# Nanobody mutants against an Actinomycetota polyketide cyclase/dehydrase

Target, a polyketide cyclase/dehydrase from Actinomycetota (possibly one domain of it): MRSVRVTTDLPLAAEAACELAQKPALFAYVVRPIFAARDLPDRFDDVSAGTETAARLWWLGVLPSWRHHLRVVEIGSRGLYTNERGGLVRAWNHRLTFEPLPDGGGCRYTDEVQLDAGPVTPLVWLFAQLLFRYRQARWRGLARVLAG

Starting nanobody binder (VHH), numbered sequentially along the chain: QVQLQESGGGLVQAGGSLRLSCAASGNTDFIFYTGWYRQAPGKERELVASIRLSGSTNYADSVKGRFTISRDNAKNTVYLQMNSLKPEDTAVYYCAAHRLELSSDYYPSLKRVDYWGQGTQVTVSS

Here is the predicted structure of the unmutated complex.
Amino acid sequence: MRSVRVTTDLPLAAEAACELAQKPALFAYVVRPIFAARDLPDRFDDVSAGTETAARLWWLGVLPSWRHHLRVVEIGSRGLYTNERGGLVRAWNHRLTFEPLPDGGGCRYTDEVQLDAGPVTPLVWLFAQLLFRYRQARWRGLARVLAG
Amino acid sequence: QVQLQESGGGLVQAGGSLRLSCAASGNTDFIFYTGWYRQAPGKERELVASIRLSGSTNYADSVKGRFTISRDNAKNTVYLQMNSLKPEDTAVYYCAAHRLELSSDYYPSLKRVDYWGQGTQVTVSS
């Protein structure tokens, strides 16, 4: 397995950001247009440890798709840990953490992923490095509007 | 769809207190602003107090120190505590909320959608 760790600051309270991270609409927003998800539910009413879901993901919204599986392993007010798989990815163990900033002006958001894609793990690792930086840039934009 | 329901209005004597409630129901995800507005007869609607998702609050000068806005996230309810009421505070009070709608279009965009309550009458007698 290889790991990716990317961090940014958000102008939102840690608990608020963590709650938003659990919304399907936020996931769909922060990965577009790189991925499109076409069968996500409009909302999750109960998200708890052991929750499982799947959605079909499309490259650039139109190219070959795969069925992406996700299992919630841990969930709290400032963190979320999931085990995911699909397509080329055999394991995608994703930890989101939200830590309050010392000055009270927001939170520090970290994406940490342990990933395995077999022989193509180095290429998927490089893509993940770019993906999370893109995803976090979209998060910052969204958070500024929500905080503003 | 978000529905806002105000409650807590009524008749009170000058110097008295009231607490207004604005309960939100429906798709309340991504509400980032809730505000109380008021409109007295013959006057334009004015902002009284507002609270943002961050917890940041803003008040009209005419109510500073007398009114307090607060939010209970578990109940999806925003409150306006009104103390030391004056006859000049007599108005219909409206709750408004701004929600961010995340577009699912190929080029995703952010759109603000605004919601208003029906209003609740506050009357302060001298």

All structures and binding outcomes here came from computed predictions of the interface, and none was measured.

## 1. F30->L

F30, in the binder's CDR1, lay against target L20, K23, A25, L26 and L146. With leucine in its place, the mutant was expected to be a weaker binder than the starting design, which remained the current lead. L30 kept only a faint contact with target L20. The broad phenylalanine ring probably spanned this largely nonpolar patch in a way the smaller leucine could not.

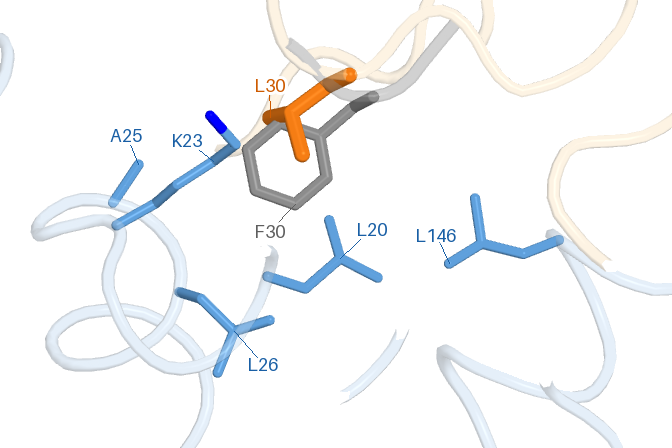
F30->L, with the old side chain in gray, the new one in orange and target L20, K23, A25, L26 and L146 in blue. These views use one predicted model apiece and draw its polar contacts as dashes; some don't hold up in repeat predictions, and the text doesn't count them.

## 2. L110->Y

In CDR3, the binder's L110 rested against Y29 and L142, both in target helices. The tyrosine mutant was expected to be a stronger binder and became the current lead. Y110 kept the contact with target Y29 and met V145 instead of L142. Its larger, flat ring may have covered the helical surface better while offering an aromatic partner to the target's tyrosine.

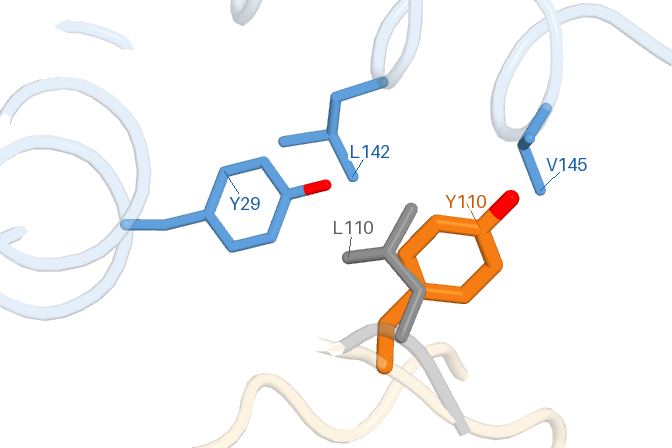
L110->Y beside target Y29, L142 and V145.

## 3. S103->P

The binder's S103, also in CDR3, had no consistent contact with the target. Proline here gave what was expected to be a weaker binder than the current lead, and the mutation was dropped.

P103 lay against target Y29 and made a backbone hydrogen bond to R32, while binder Y110 gained a hydrogen bond to target Y29 and a contact with L142. However, binder P108 came away from target Y29, R32 and R138. Proline restricts the backbone, and it may have bent the loop into a less useful shape overall.

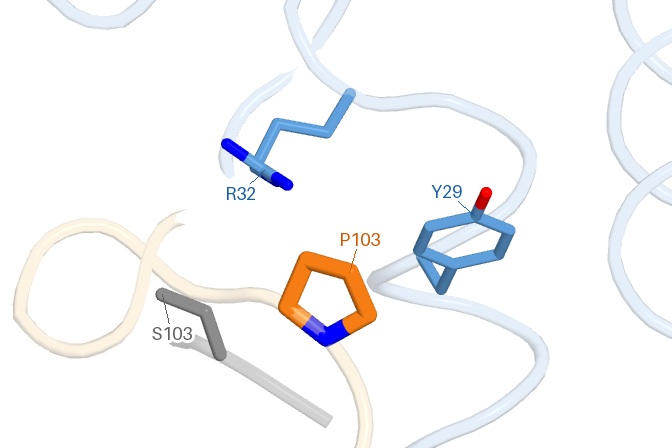
S103->P with target Y29 and R32.

## 4. L100->F

L100 in the binder's CDR3 sat against the target's helical V145 and L146. The phenylalanine mutant was expected to be a much weaker binder, so leucine stayed. F100 touched the same residues and binder S54 reached target A147, but binder F30 lost its contact with target L146. The ring was probably too bulky for this spot and disturbed the fit of the side chains around it.

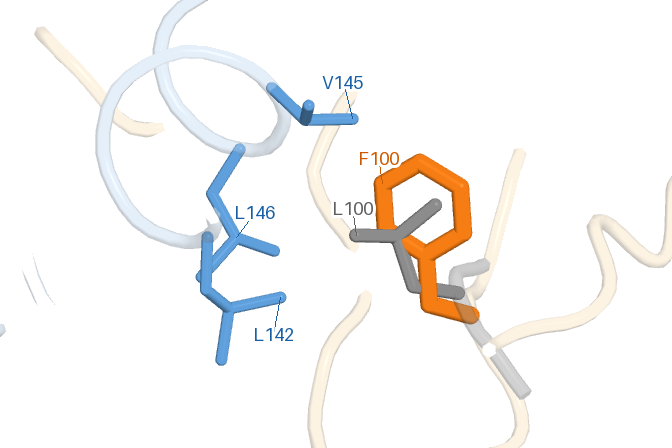
L100->F against target L142, V145 and L146.

## 5. Y110->E

This mutation put glutamate in place of the binder's Y110, whose ring lay against target Y29 and V145. The result was expected to be a weaker binder, and the current lead kept its tyrosine. E110 formed a hydrogen bond to target Y29 but lost the ring's packing. That bond apparently did not make up for trading a broad aromatic surface for a charge beside nonpolar residues.

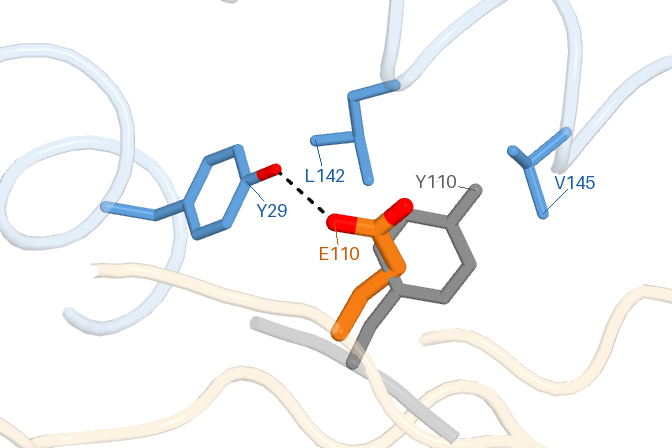
Y110->E near target Y29, L142 and V145.

## 6. S54->N

S54, in the binder's CDR2, did not reliably reach the target. With asparagine, the mutant was expected to bind about as well as the current lead and was not adopted. N54 only grazed target A147. The position seemed to lie at the rim of the interface, where exchanging small polar side chains mattered little.

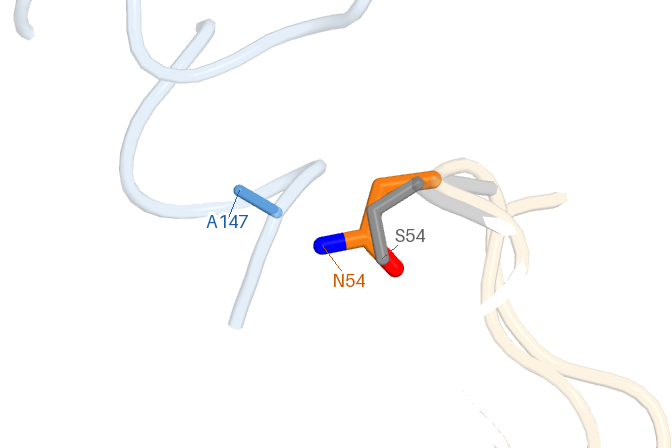
S54->N and target A147.

## 7. P108->L

The binder's P108, in CDR3, contacted target Y29, R32 and R138. Replacing it with leucine produced what was expected to be a stronger binder. This mutant, carrying L110->Y + P108->L, became the current lead.

L108 nestled against target R32, P33 and R138 and made a backbone hydrogen bond to R138. Binder L102 and Y107 each gained a backbone hydrogen bond to target R32, although L102 left target A25. Leucine could lie along the nonpolar stems of the arginines, and removing proline freed both a backbone NH and the loop's geometry. Both the side chain and the resettled backbone may have contributed.

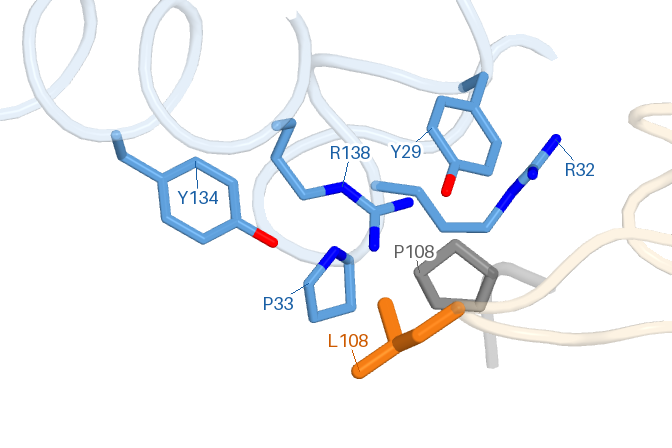
P108->L among target Y29, R32, P33, Y134 and R138.

## 8. F32->H

F32 in the binder's CDR1 leaned on target L146. The histidine mutant was expected to be an equally good binder, more or less, and the current lead was retained. H32 preserved the contact with L146, while binder Y110 lost its contact with target Y29. A smaller, more polar ring seemed adequate here, perhaps because the position covered only the edge of the nonpolar patch.

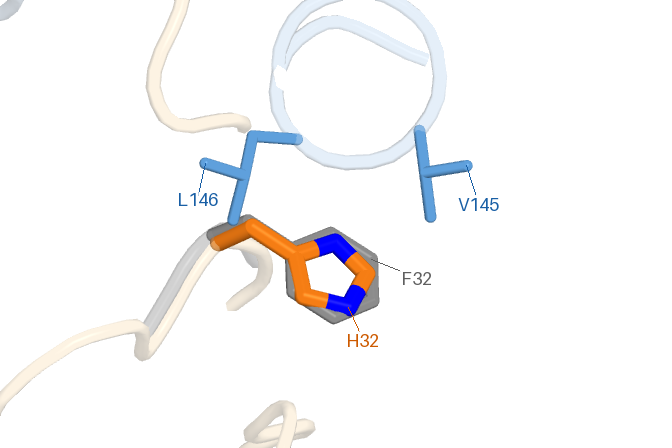
F32->H beside target V145 and L146.

## 9. S104->I

In the current lead, CDR3 residue S104 just brushed target R32. Isoleucine was expected to make neither a stronger nor a weaker binder and was not carried forward. I104 did settle against R32, but the added contact brought no predicted benefit. It may have been too exposed to bury much nonpolar surface.

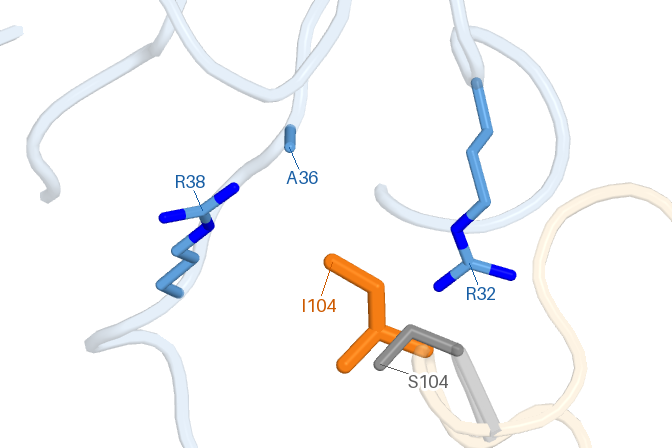
S104->I with target R32, A36 and R38.

## 10. G26->A

The binder's G26, at the start of CDR1, made only a glancing contact with R43 in a target loop. Adding a methyl group gave what was expected to be a much weaker binder, and glycine was kept.

A26 had no lasting contact with the target, and the nanobody shifted its position. Binder L53 gained a contact with target L146 and binder L108 with target Y29, but target R32 lost its contact with L108 and its hydrogen bonds to the backbone of binder L102 and Y107. Glycine allows backbone angles that are unfavorable for alanine, so a change in CDR1 shape may have displaced the binder as a whole.

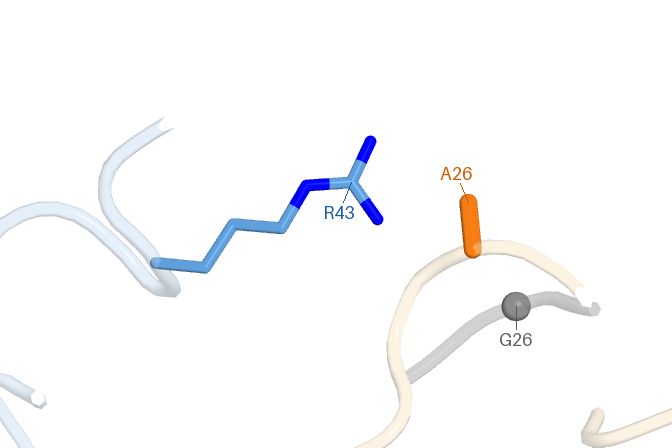
G26->A near target R43.

## 11. D29->K

D29, in the binder's CDR1, lay against K23 and R43 in the target's loops and formed salt bridges with both. After the charge was reversed, the mutant was expected to be a far weaker binder and was discarded. No reliable bound arrangement emerged, so its contacts could not be read. Lysine probably replaced attraction with repulsion at this positively charged spot.

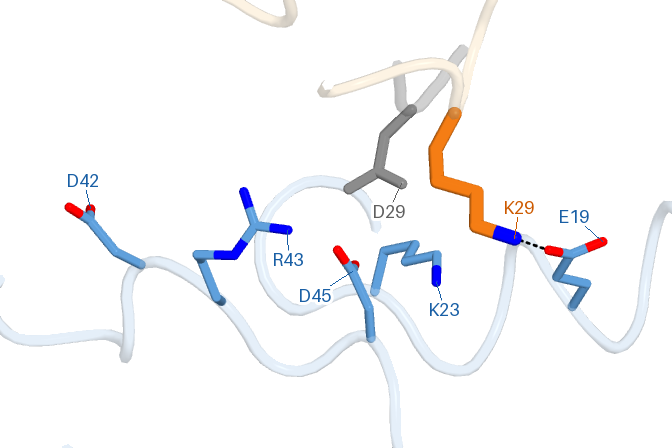
D29->K with target E19, K23, D42, R43 and D45.

## 12. D29->Y

The same binder aspartate, paired with target K23 and R43, was changed to tyrosine. This mutant was expected to be a weaker binder than the current lead, which kept D29. The new ring rested against target K23, and binder L102 regained target A25, but the salt bridges were gone. The milder penalty than with lysine suggested that losing the negative charge was costly and reversing it cost more.

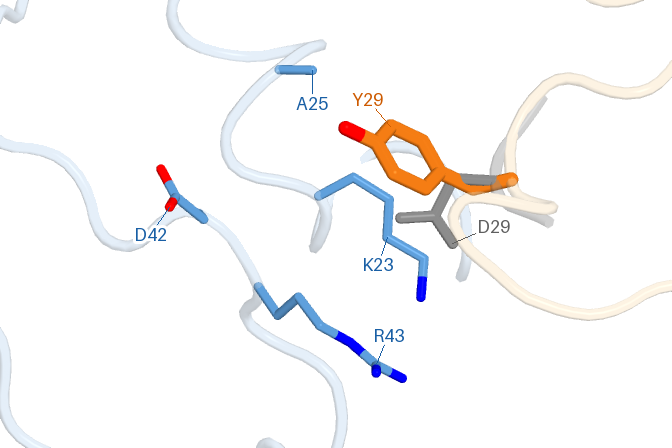
D29->Y with target K23, A25, D42 and R43.

## 13. L53->I

L53 in the binder's CDR2 was loosely in touch with target L12, L20 and L146. Its isomer, isoleucine, was expected to give a binder of similar strength, and the current lead stood. I53 made firmer contact with target L146 alone. Either aliphatic shape seemed acceptable along this border of the nonpolar patch.

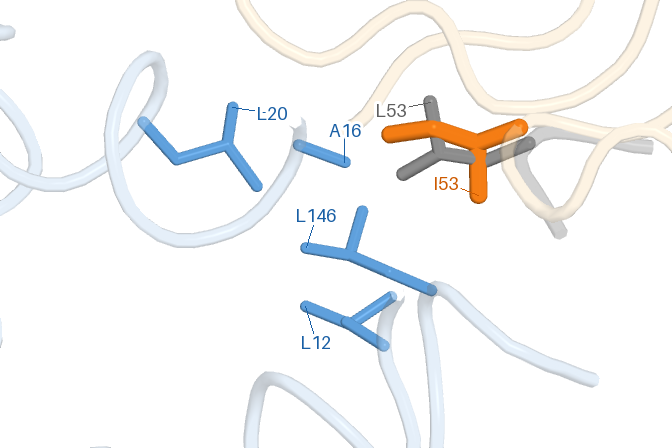
L53->I near target L12, A16, L20 and L146.

## 14. L108->Q

The binder's L108 lay against target R32, P33 and R138, with a backbone hydrogen bond to R138. A weaker binder was expected when glutamine replaced it, so leucine was retained.

Q108 only skimmed target R32. Binder L102 and Y107 lost their backbone hydrogen bonds to that arginine, although binder S103 gained one and L102 returned to target A25. Glutamine has a backbone NH just as leucine does, so freedom from proline was apparently not enough. The nonpolar leucine side chain probably held the loop in place.

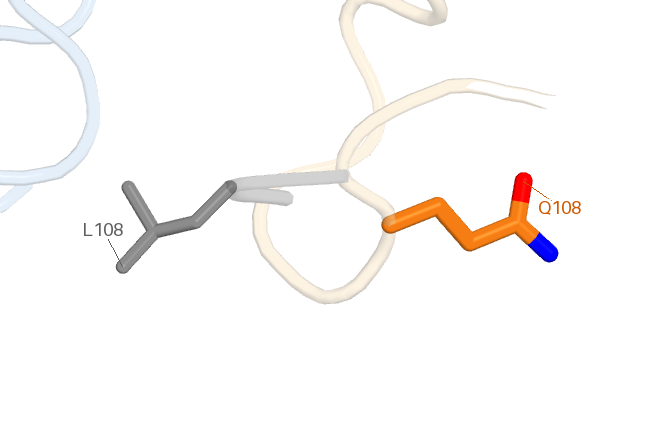
L108->Q, with the old binder laid onto the new pose and no target residue close enough to be drawn.

## 15. L100->M

Methionine replaced the binder's L100, which contacted target V145 and L146. The mutant was expected to be a weaker binder and was set aside.

M100 kept those contacts and added target L142. Binder S54 also gained a hydrogen bond to the backbone of target A147, and binder L102 touched target A25. These gains did not explain the outcome. Taken with the phenylalanine mutant, the result hinted that leucine's compact, branched shape fitted better than a longer or bulkier nonpolar group.

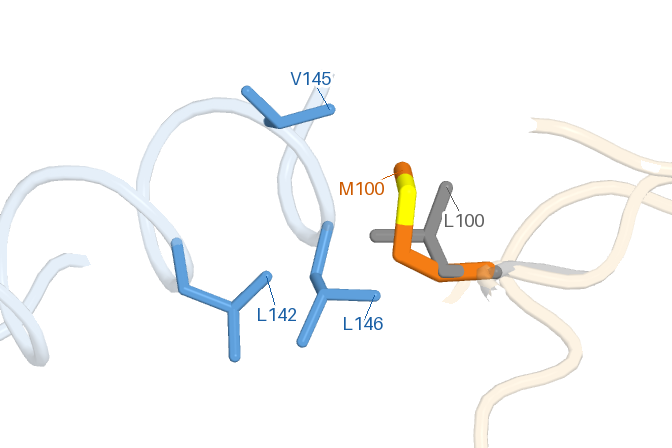
L100->M against target L142, V145 and L146.

## 16. R52->E

R52, in the binder's CDR2, lightly touched A147 and G148 at the target's C-terminal end. Despite the reversed charge, the glutamate mutant was expected to be a comparable binder, and the current lead was unchanged. E52 made the same faint contacts, and binder L102 picked up target A25. Charge seemed to matter little here, probably because neither side chain formed a salt bridge with the target.

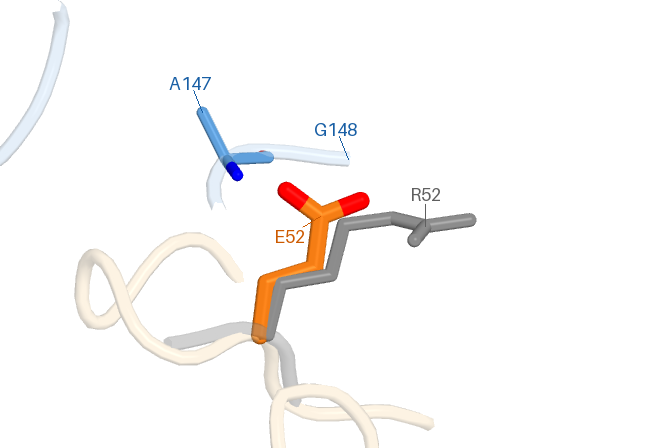
R52->E beside target A147 and G148.

## 17. L100->D

Here the binder's L100, seated against target V145 and L146, became aspartate. The mutant was expected to be a much weaker binder and was not kept. The prediction could not place it on the target with any certainty. A short, charged side chain would likely give up leucine's packing and pay to shed water against a nonpolar surface.

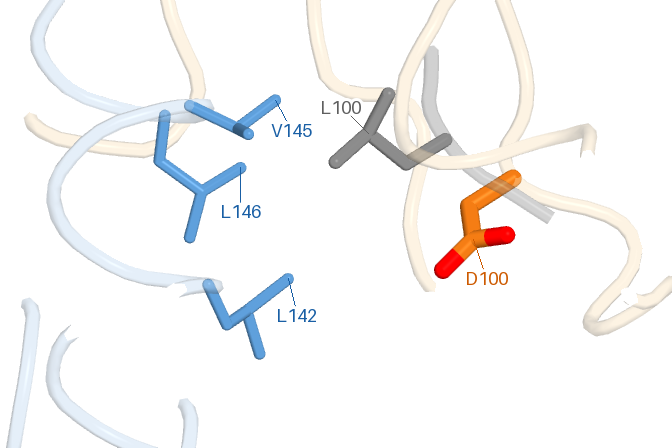
L100->D with target L142, V145 and L146.

## 18. S103->P

This mutation was repeated in the current lead, which now carried L108 and in which binder S103 faintly touched target R32. Again the mutant was expected to be a weaker binder, and serine stayed.

P103 kept the faint contact, binder L102 gained target A25, and binder Y110 lost target Y29. That loss had carried no evident cost in the F32->H mutant, so the contacts alone did not explain the result. The penalty in both backgrounds suggested that CDR3 needed more backbone freedom here than proline allowed.

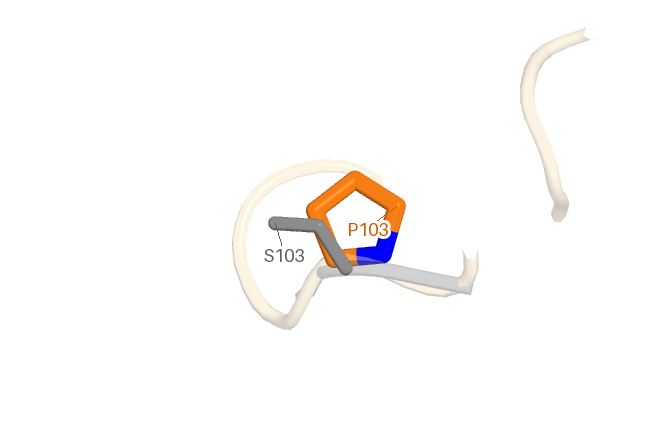
S103->P, with no target residue close enough to be drawn.

## What the predictions favored for this target

The best design overall was the mutant from section 7, L110->Y + P108->L. It had a confidently modelled interface and was expected to be a much stronger binder than the starting nanobody.

Final binder: QVQLQESGGGLVQAGGSLRLSCAASGNTDFIFYTGWYRQAPGKERELVASIRLSGSTNYADSVKGRFTISRDNAKNTVYLQMNSLKPEDTAVYYCAAHRLELSSDYYLSYKRVDYWGQGTQVTVSS

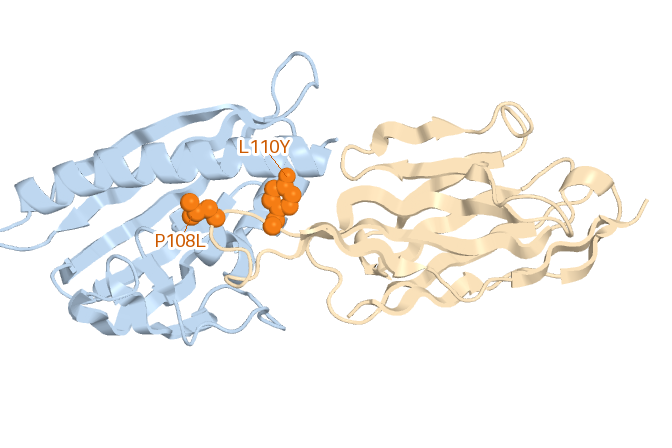
The whole final complex, with the target in pale blue, the binder in pale orange and the side chains that differ from the start as orange spheres.

The predictions favored well-fitted nonpolar side chains over the target's helices. Binder F30 covered target L20, K23, A25 and L26, and was preferred to leucine. Binder L100 met target V145 and L146, where leucine outdid phenylalanine, methionine and aspartate. At binder position 110, against target Y29 and V145, tyrosine was preferred to leucine and glutamate. Binder L102, never mutated, completed this surface against target Y29 and L142.

The target's positively charged residues called for different partners in different places. K23 and R43 favored a negative charge at binder position 29, with binder N27 also resting against R43. Target R32, P33 and R138 favored leucine at binder position 108, accompanied by backbone hydrogen bonds from binder L102 and Y107 to R32 and from L108 to R138.

Binder positions 32, 52, 53, 54 and 104 tolerated the substitutions tried, without predicted gain. The changes to avoid were removing or reversing the charge of binder D29, shrinking F30, putting bulk or charge at position 100, and placing glutamine at 108 or glutamate at 110. The predictions also favored keeping G26 and leaving proline out of position 103, probably because these residues shaped the binding loops despite making little contact themselves.